# Designing a nanobody against the Gleimia hominis YbjN domain-containing protein

Target sequence: MSDLTVTFDRVKAAAQRLKWDFDVAEGEETLIAGFEDAFVTVPFQPEVLTCVTFDPNTAVPMDQFDAVAAWANQWNTTCLYGNAYAKVNEHAGNVALVTSAGVPIHEGATDAQLDSWLLTIVGACVHACAEFRAHRQAE

Starting nanobody, numbered sequentially along the chain: QVQLQESGGGLVQPGGSLRLSCAASGSIRNTNEVGWYRQAPGKQREPVAISLSDGEIQYAEPVKGRFTISRDNAQNKVYLQMNSLKPEDTAVYYCWLGQFLIGKESWGQGTQVTVSS

Predicted starting complex, target first:
Amino acid sequence: MSDLTVTFDRVKAAAQRLKWDFDVAEGEETLIAGFEDAFVTVPFQPEVLTCVTFDPNTAVPMDQFDAVAAWANQWNTTCLYGNAYAKVNEHAGNVALVTSAGVPIHEGATDAQLDSWLLTIVGACVHACAEFRAHRQAE
Amino acid sequence: QVQLQESGGGLVQPGGSLRLSCAASGSIRNTNEVGWYRQAPGKQREPVAISLSDGEIQYAEPVKGRFTISRDNAQNKVYLQMNSLKPEDTAVYYCWLGQFLIGKESWGQGTQVTVSS
């Protein structure tokens, strides 16, 4: 059986097999991509494959932090995978809904597992962003 | 970590113009916010112009209408066109890149702009 250790090169190969249009943040082993207006970041670590995502077009003024946090809390009570939270962007002076999901990878993975896991964590985050976007538009 | 290098600072007379440039060692597309800050002697560093992820641009009130930020994502460069310069624009100008989702930021070394007769 081949070495199933997950490396950043193998994560990049998985994104290529999925035909994603992505960039690499040099020196940080991080994939950067856009899906359905959401900005997706996949920082690599040896123990966990993680997706962190937001839709910048849904950011709100600072005085709406509690509303975003309340939406995120309600979302988290019903979603099966991943989480959402309100995060202040101090430089932009606004609040974003951020979503994240991860998969432990310490024990290794096949290429099929990597493809499925990467699609799943990004899909969960993008879906949560899309639901928040729909919520914002209905308000 | 993305490295940032500014150029284009210098001495200029009031009413003059300068164009600052910032070269980034990595991608500035999709997820990153980029901008310019400045720090005058004895003052805190303050935002000048910030290009946000959603395409919005924020300018500090004292520079609106005189300064223009732009970026060239293909060349990983950020620019600040500074027109109608005033002595109060004298400061060290810093290029900034924010990676909001992962809580990281990068700063250039700064370039001095001096507006004096």

All structures and binding outcomes here are computed predictions, with no experiment behind them.

## CDR1, CDR2 and their CDR3 neighbours

Trial 1. What do the binder swaps T31G in CDR1 and E105S in CDR3 do?

Result: The predicted effect is negative. T31 rests against target I32 and F39, whereas glycine, with no side chain, only grazes F39. Position 105 just brushes target H91 either way. Lost packing is a plausible cause, though the swaps are not tested separately. The starting sequence remains the working design.

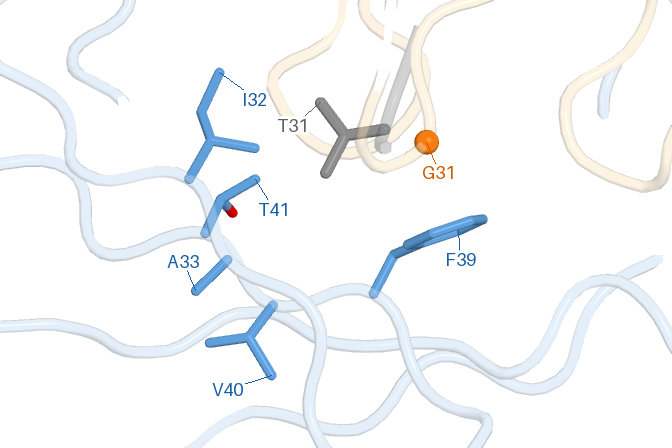
T31G near target I32 and F39, with the old side chain gray, the new one orange and target residues blue. The close-ups each come from a single predicted structure, whose polar contacts are dashed; the discussion ignores those that don't recur across predictions.

Trial 2. How does S53L in CDR2 fare?

Result: It is predicted to be harmless, but brings no gain and is not kept. Leucine retains serine's contacts with target F39 and P56 and also reaches F54. Meanwhile, binder S27 loses its hydrogen bond to target D23, which may offset the added packing.

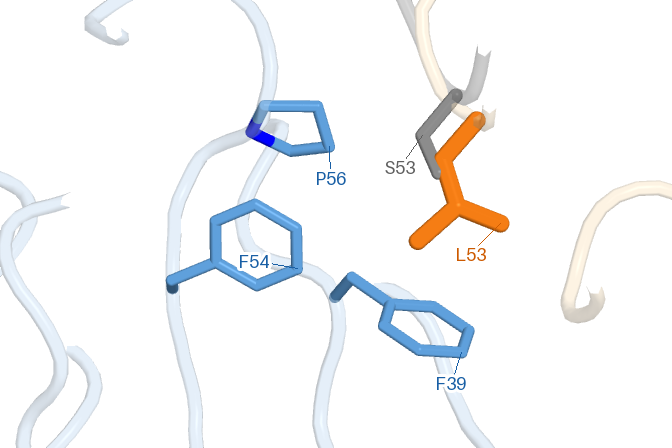
S53L beside target F39, F54 and P56.

Trial 3. What follows from E33Y in CDR1?

Result: The variant is a poorer predicted binder and is dropped. E33 hydrogen-bonds to target N89. With tyrosine, the binder cannot be placed reliably, so it is only a guess that the bulky ring disrupts this polar contact.

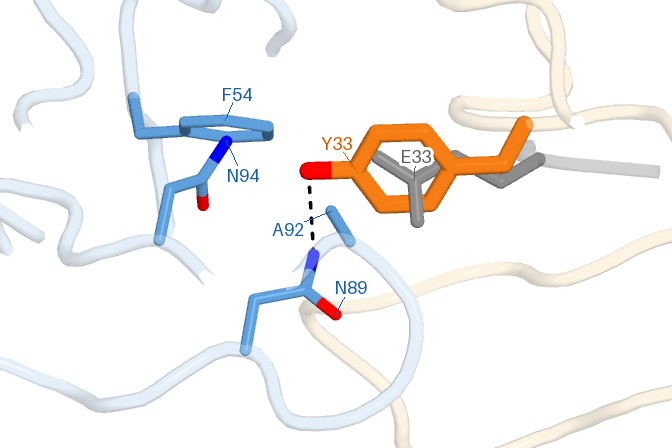
E33Y near target F54, N89 and N94.

Trial 4. What happens with I50V in CDR2 and L101P in CDR3?

Result: The predicted effect is neutral, and the working design stays. Position 50 skims target H91 before and after. Proline keeps leucine's contacts with target V52, F54 and V98, gives up T53, and adds a hydrogen bond from its backbone to K87. CDR1 contacts also rearrange, so gains and losses may cancel.

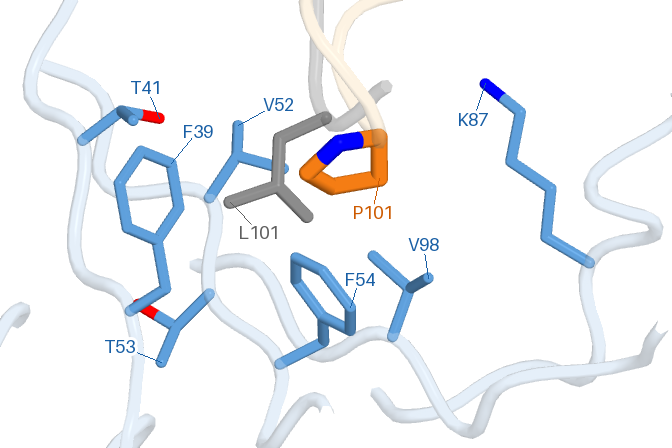
L101P among target V52, T53, F54, K87 and V98.

Trial 5. What do the adjacent CDR2 swaps S53G and D54F do?

Result: The pair is predicted to be harmful and is set aside. Glycine loses serine's hold on target F39 and P56. The new phenylalanine meets target F39 but leaves P56 and N57, where the aspartate sat. The ring apparently cannot make up for releasing this helical patch.

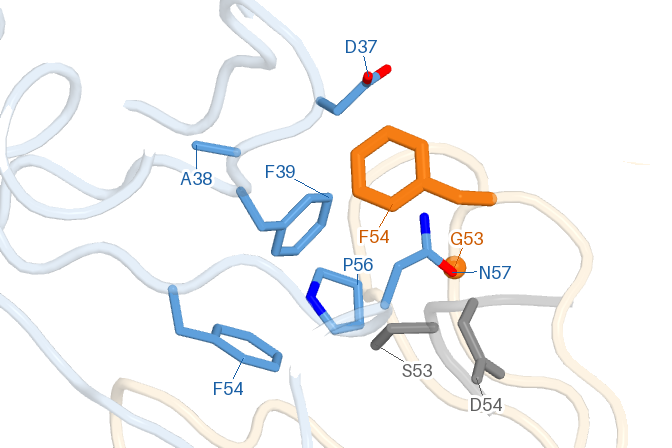
S53G and D54F near target F39, P56 and N57.

Trial 6. How does the binder respond to W96H and I102H in CDR3?

Result: It is expected to be a much weaker binder, so neither swap stays. In the working design, W96 lies against target H91 and I102 lightly touches target T41. Histidine is more polar than either, which may matter, but the variant has no dependable pose to explain the loss.

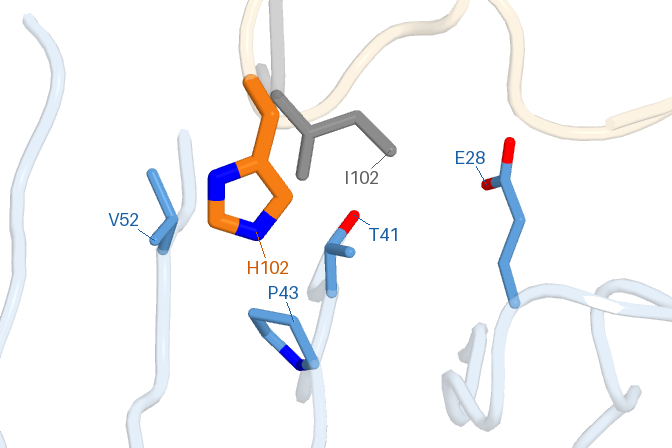
I102H near target E28 and T41, with the variant laid onto the earlier design's pose.

Trial 7. What if W96H is instead paired with S53T in CDR2?

Result: The predicted effect is negative, and the pair is dropped. H96 still meets target H91. Threonine keeps target F39 but loses P56, and binder D54 parts from target N57. Both trials containing W96H lose ground, suggesting that the larger tryptophan is preferable, although neither isolates it.

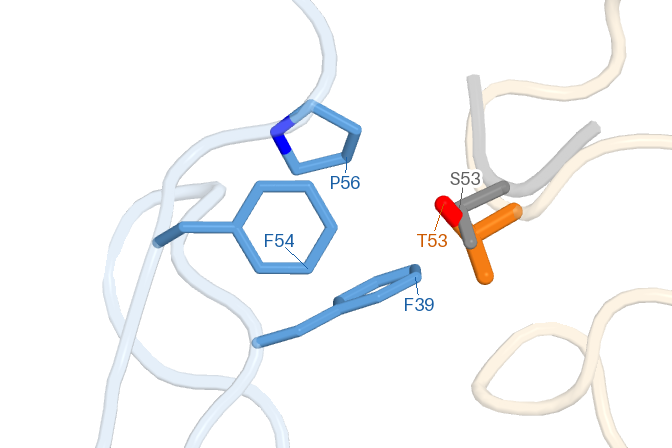
S53T beside target F39, F54 and P56.

## Around target I32 and F54

Trial 8. What comes of N30F in CDR1 with G55R in CDR2?

Result: The variant is expected to be a much stronger binder and becomes the working design. N30 only grazes target F39, but F30 settles against target D21, F22, D23, I32, A33 and G34. R55 reaches target N57, where glycine had no lasting contact. Binder R29 also gains a salt bridge to target D21, while binder T31 loses its packing. A broad ring covering both loop and strand probably buries useful surface, though the gain belongs to the pair.

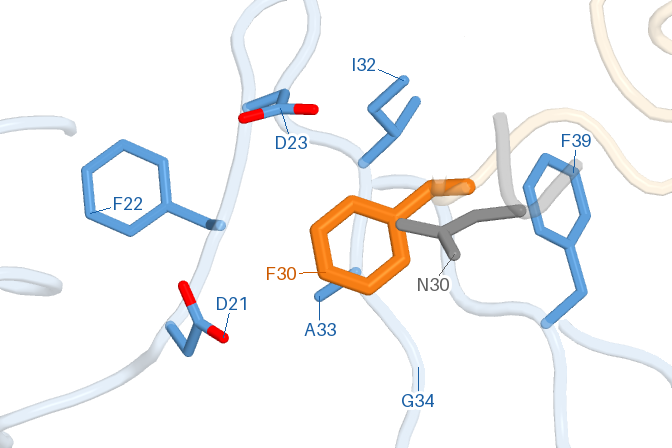
N30F with target D21, F22, D23, I32, A33 and G34.

Trial 9. What does F100L in CDR3 do?

Result: It is predicted to be harmful, so F100 stays. Phenylalanine occupies a site formed by target F54, K87, V88, N89, A96 and V98. Leucine loses touch with V88, A96 and V98 there. It is still hydrophobic, but seems too small to fill the site.

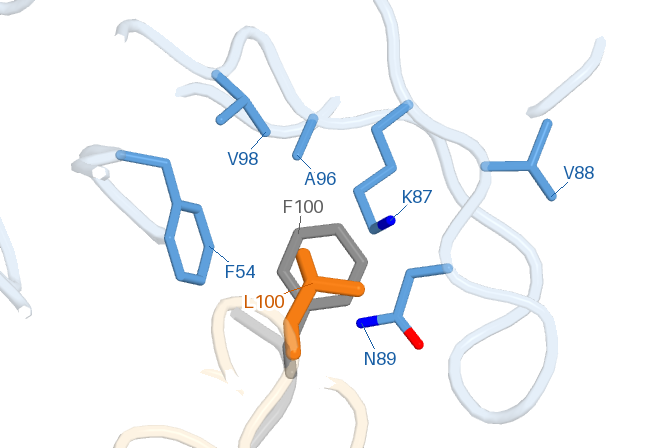
F100L among target F54, K87, V88, N89, A96 and V98.

Trial 10. How do F30K in CDR1 and S53F in CDR2 fare together?

Result: The variant is a poorer predicted binder and is not kept. Lysine leaves the patch F30 covered and only brushes target F39. F53 adds packing with target F39 and F54 but loses the hydrogen bond serine now makes to N57. Losing the ring at position 30 probably outweighs that packing, although a shift in the whole pose complicates the reading.

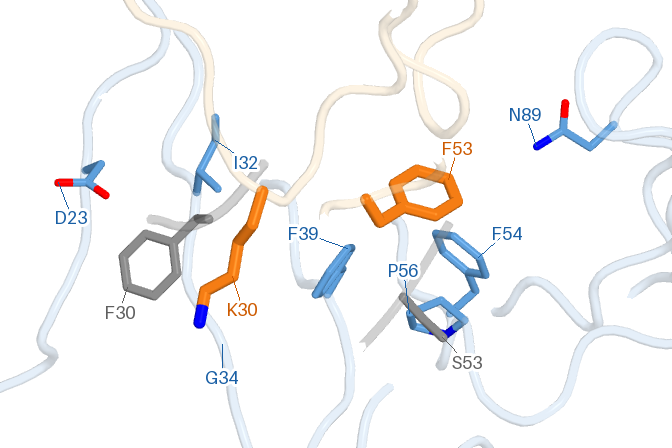
F30K and S53F with target D23, I32, F39, F54 and P56.

Trial 11. What is the effect of L101F in CDR3?

Result: The predicted effect is negative, and leucine stays. L101 nestles against target T41, V52, T53, F54 and V98, of which phenylalanine retains only T41 and F54. Since proline was tolerated in trial 4, this site seems to suit a compact aliphatic side chain more than a large flat ring.

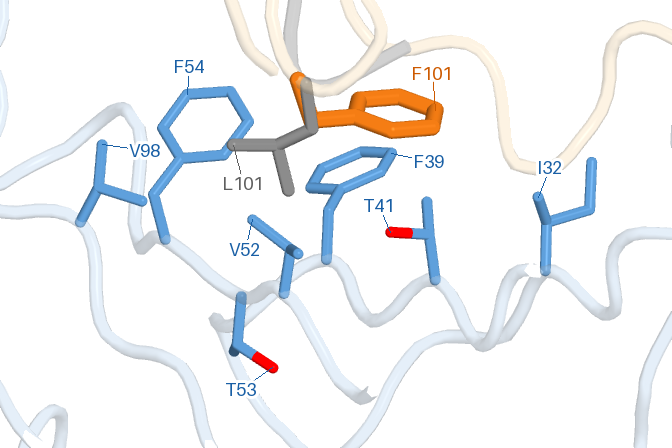
L101F near target T41, V52, T53, F54 and V98.

Trial 12. What happens when F30E in CDR1 accompanies F100L in CDR3?

Result: The pair is predicted to be very harmful and is discarded. Both well-packed rings are removed, and no trustworthy pose emerges. F100L alone cost less, so F30E appears to add damage, perhaps by removing packing and bringing a negative charge near target D21 and D23.

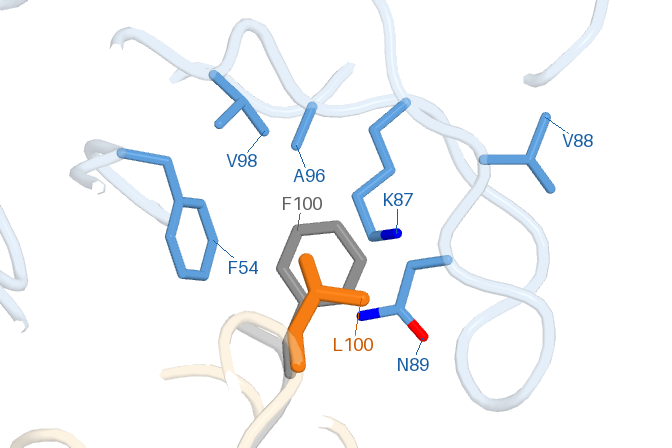
F100L with target F54, K87, N89 and V98.

Trial 13. What do F30N in CDR1 and R55S in CDR2 do?

Result: The variant is a far poorer predicted binder, leaving the working design unchanged. Asparagine hydrogen-bonds to target D23 and touches A33, covering much less than the ring did. Serine replaces arginine's packing against target N57 with a hydrogen bond. These polar contacts seem a poor substitute for broad packing, though each swap's share is unknown.

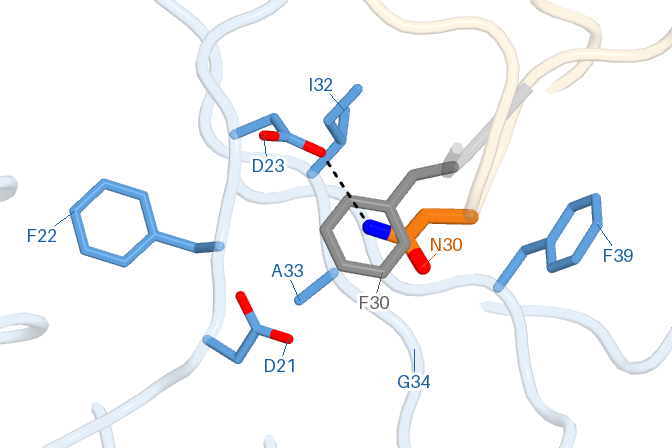
F30N near target F22, D23, I32 and A33.

Trial 14. How does F100T in CDR3 fare?

Result: The predicted effect is strongly negative, so F100 is retained. Threonine touches only target N89 and H91. Binder L101 moves toward target K87 and N89, abandoning T41, V52 and T53. A small polar residue thus appears both to underfill the site and to draw its neighbour out of place, consistent with the milder loss for leucine.

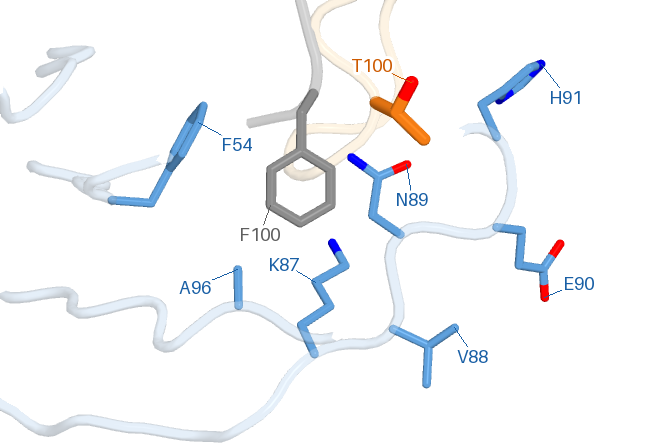
F100T among target F54, K87, N89 and H91.

Trial 15. What follows from F30K in CDR1 with E105N in CDR3?

Result: The variant is expected to be a much weaker binder and is dropped. Lysine again vacates the F30 patch, this time just skimming target E36. N105 touches target H91 but lacks the hydrogen bond E105 makes in the working design. Either swap may contribute, but every variant that removes F30 has fared worse.

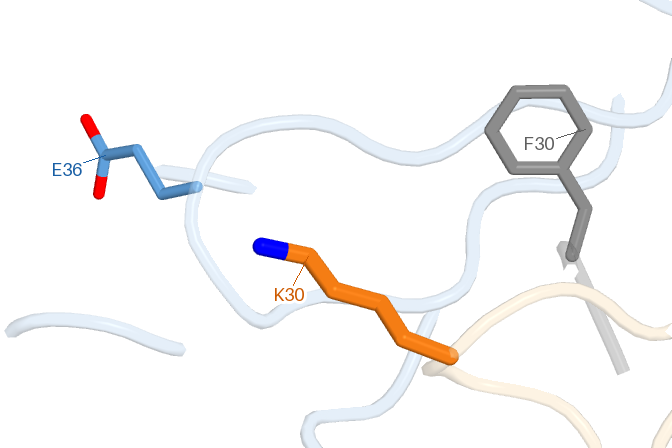
F30K near target E36, with the old binder laid onto the new pose.

## Along target F39 and T41

Trial 16. What does Q99D in CDR3 do?

Result: It is predicted to be helpful and joins the working design. Glutamine grazes target I32 and aspartate grazes target T41, so direct contacts do not explain the gain. Elsewhere, binder I50 gains target A92, and binder L52 and E56 gain target P56, while binder Q58 and E105 lose hydrogen bonds. The benefit may come indirectly, from how the loops sit.

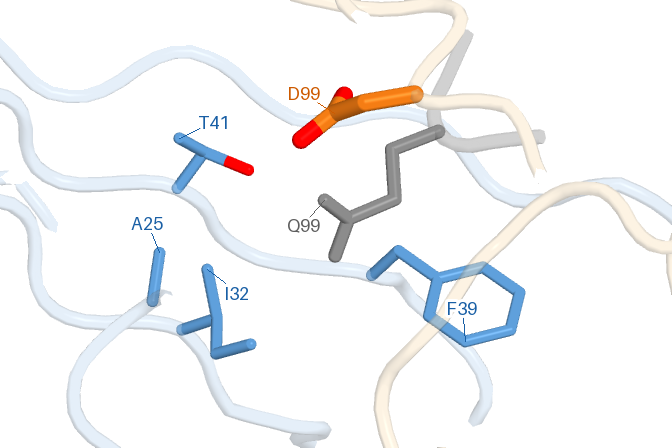
Q99D near target I32, F39 and T41.

Trial 17. What comes of T31A and N32Q in CDR1?

Result: The variant is a poorer predicted binder, and neither swap is kept. Alanine rests on target F39, which T31 now only brushes. Binder N32 lies against target F39 and F54, but the longer glutamine moves to target I32. Leaving those aromatic residues may be the cost, although CDR2 contacts also change.

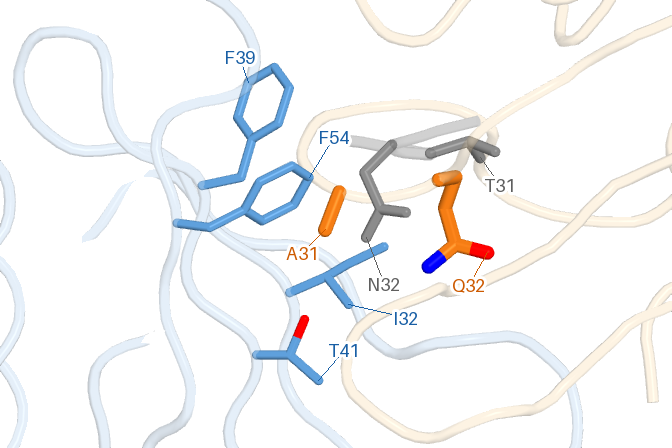
T31A and N32Q beside target I32, F39 and F54.

## The whole interface

The best design carries N30F, G55R and Q99D. It is expected to be a much stronger binder than the start, and its interface is modelled with confidence.

Final sequence: QVQLQESGGGLVQPGGSLRLSCAASGSIRFTNEVGWYRQAPGKQREPVAISLSDREIQYAEPVKGRFTISRDNAQNKVYLQMNSLKPEDTAVYYCWLGDFLIGKESWGQGTQVTVSS

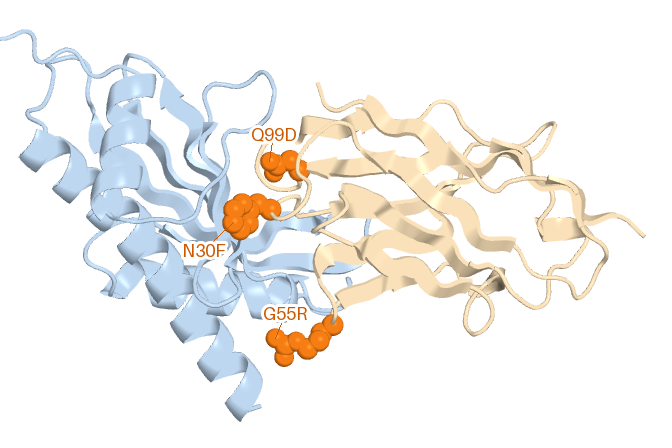
The final complex, with the target pale blue, the binder pale orange and the side chains changed by N30F, G55R and Q99D as orange spheres.

The predictions favor a binder anchored by phenylalanines: F30 across target D21 to D23 and I32 to G34, and F100 in the site lined by target F54, V88, A96 and V98. Beside F100, they favor a compact aliphatic residue such as L101 against target V52 and V98.

Around these anchors, the favored design has polar links from binder R29 to target D21 and D23, binder K104 to target E28, and binder E33 to target N89. It keeps binder W96 on target H91, binder N32 on target F39 and F54, and CDR2, including R55, against target P56 and N57. Aspartate is preferred to glutamine at binder position 99, for unclear reasons.

In the binder, the predictions argue against charged or small polar residues at 30, smaller side chains at 100, phenylalanine at 101 and tyrosine at 33. Aromatic rings are favored only where the target's surface appears to fit them.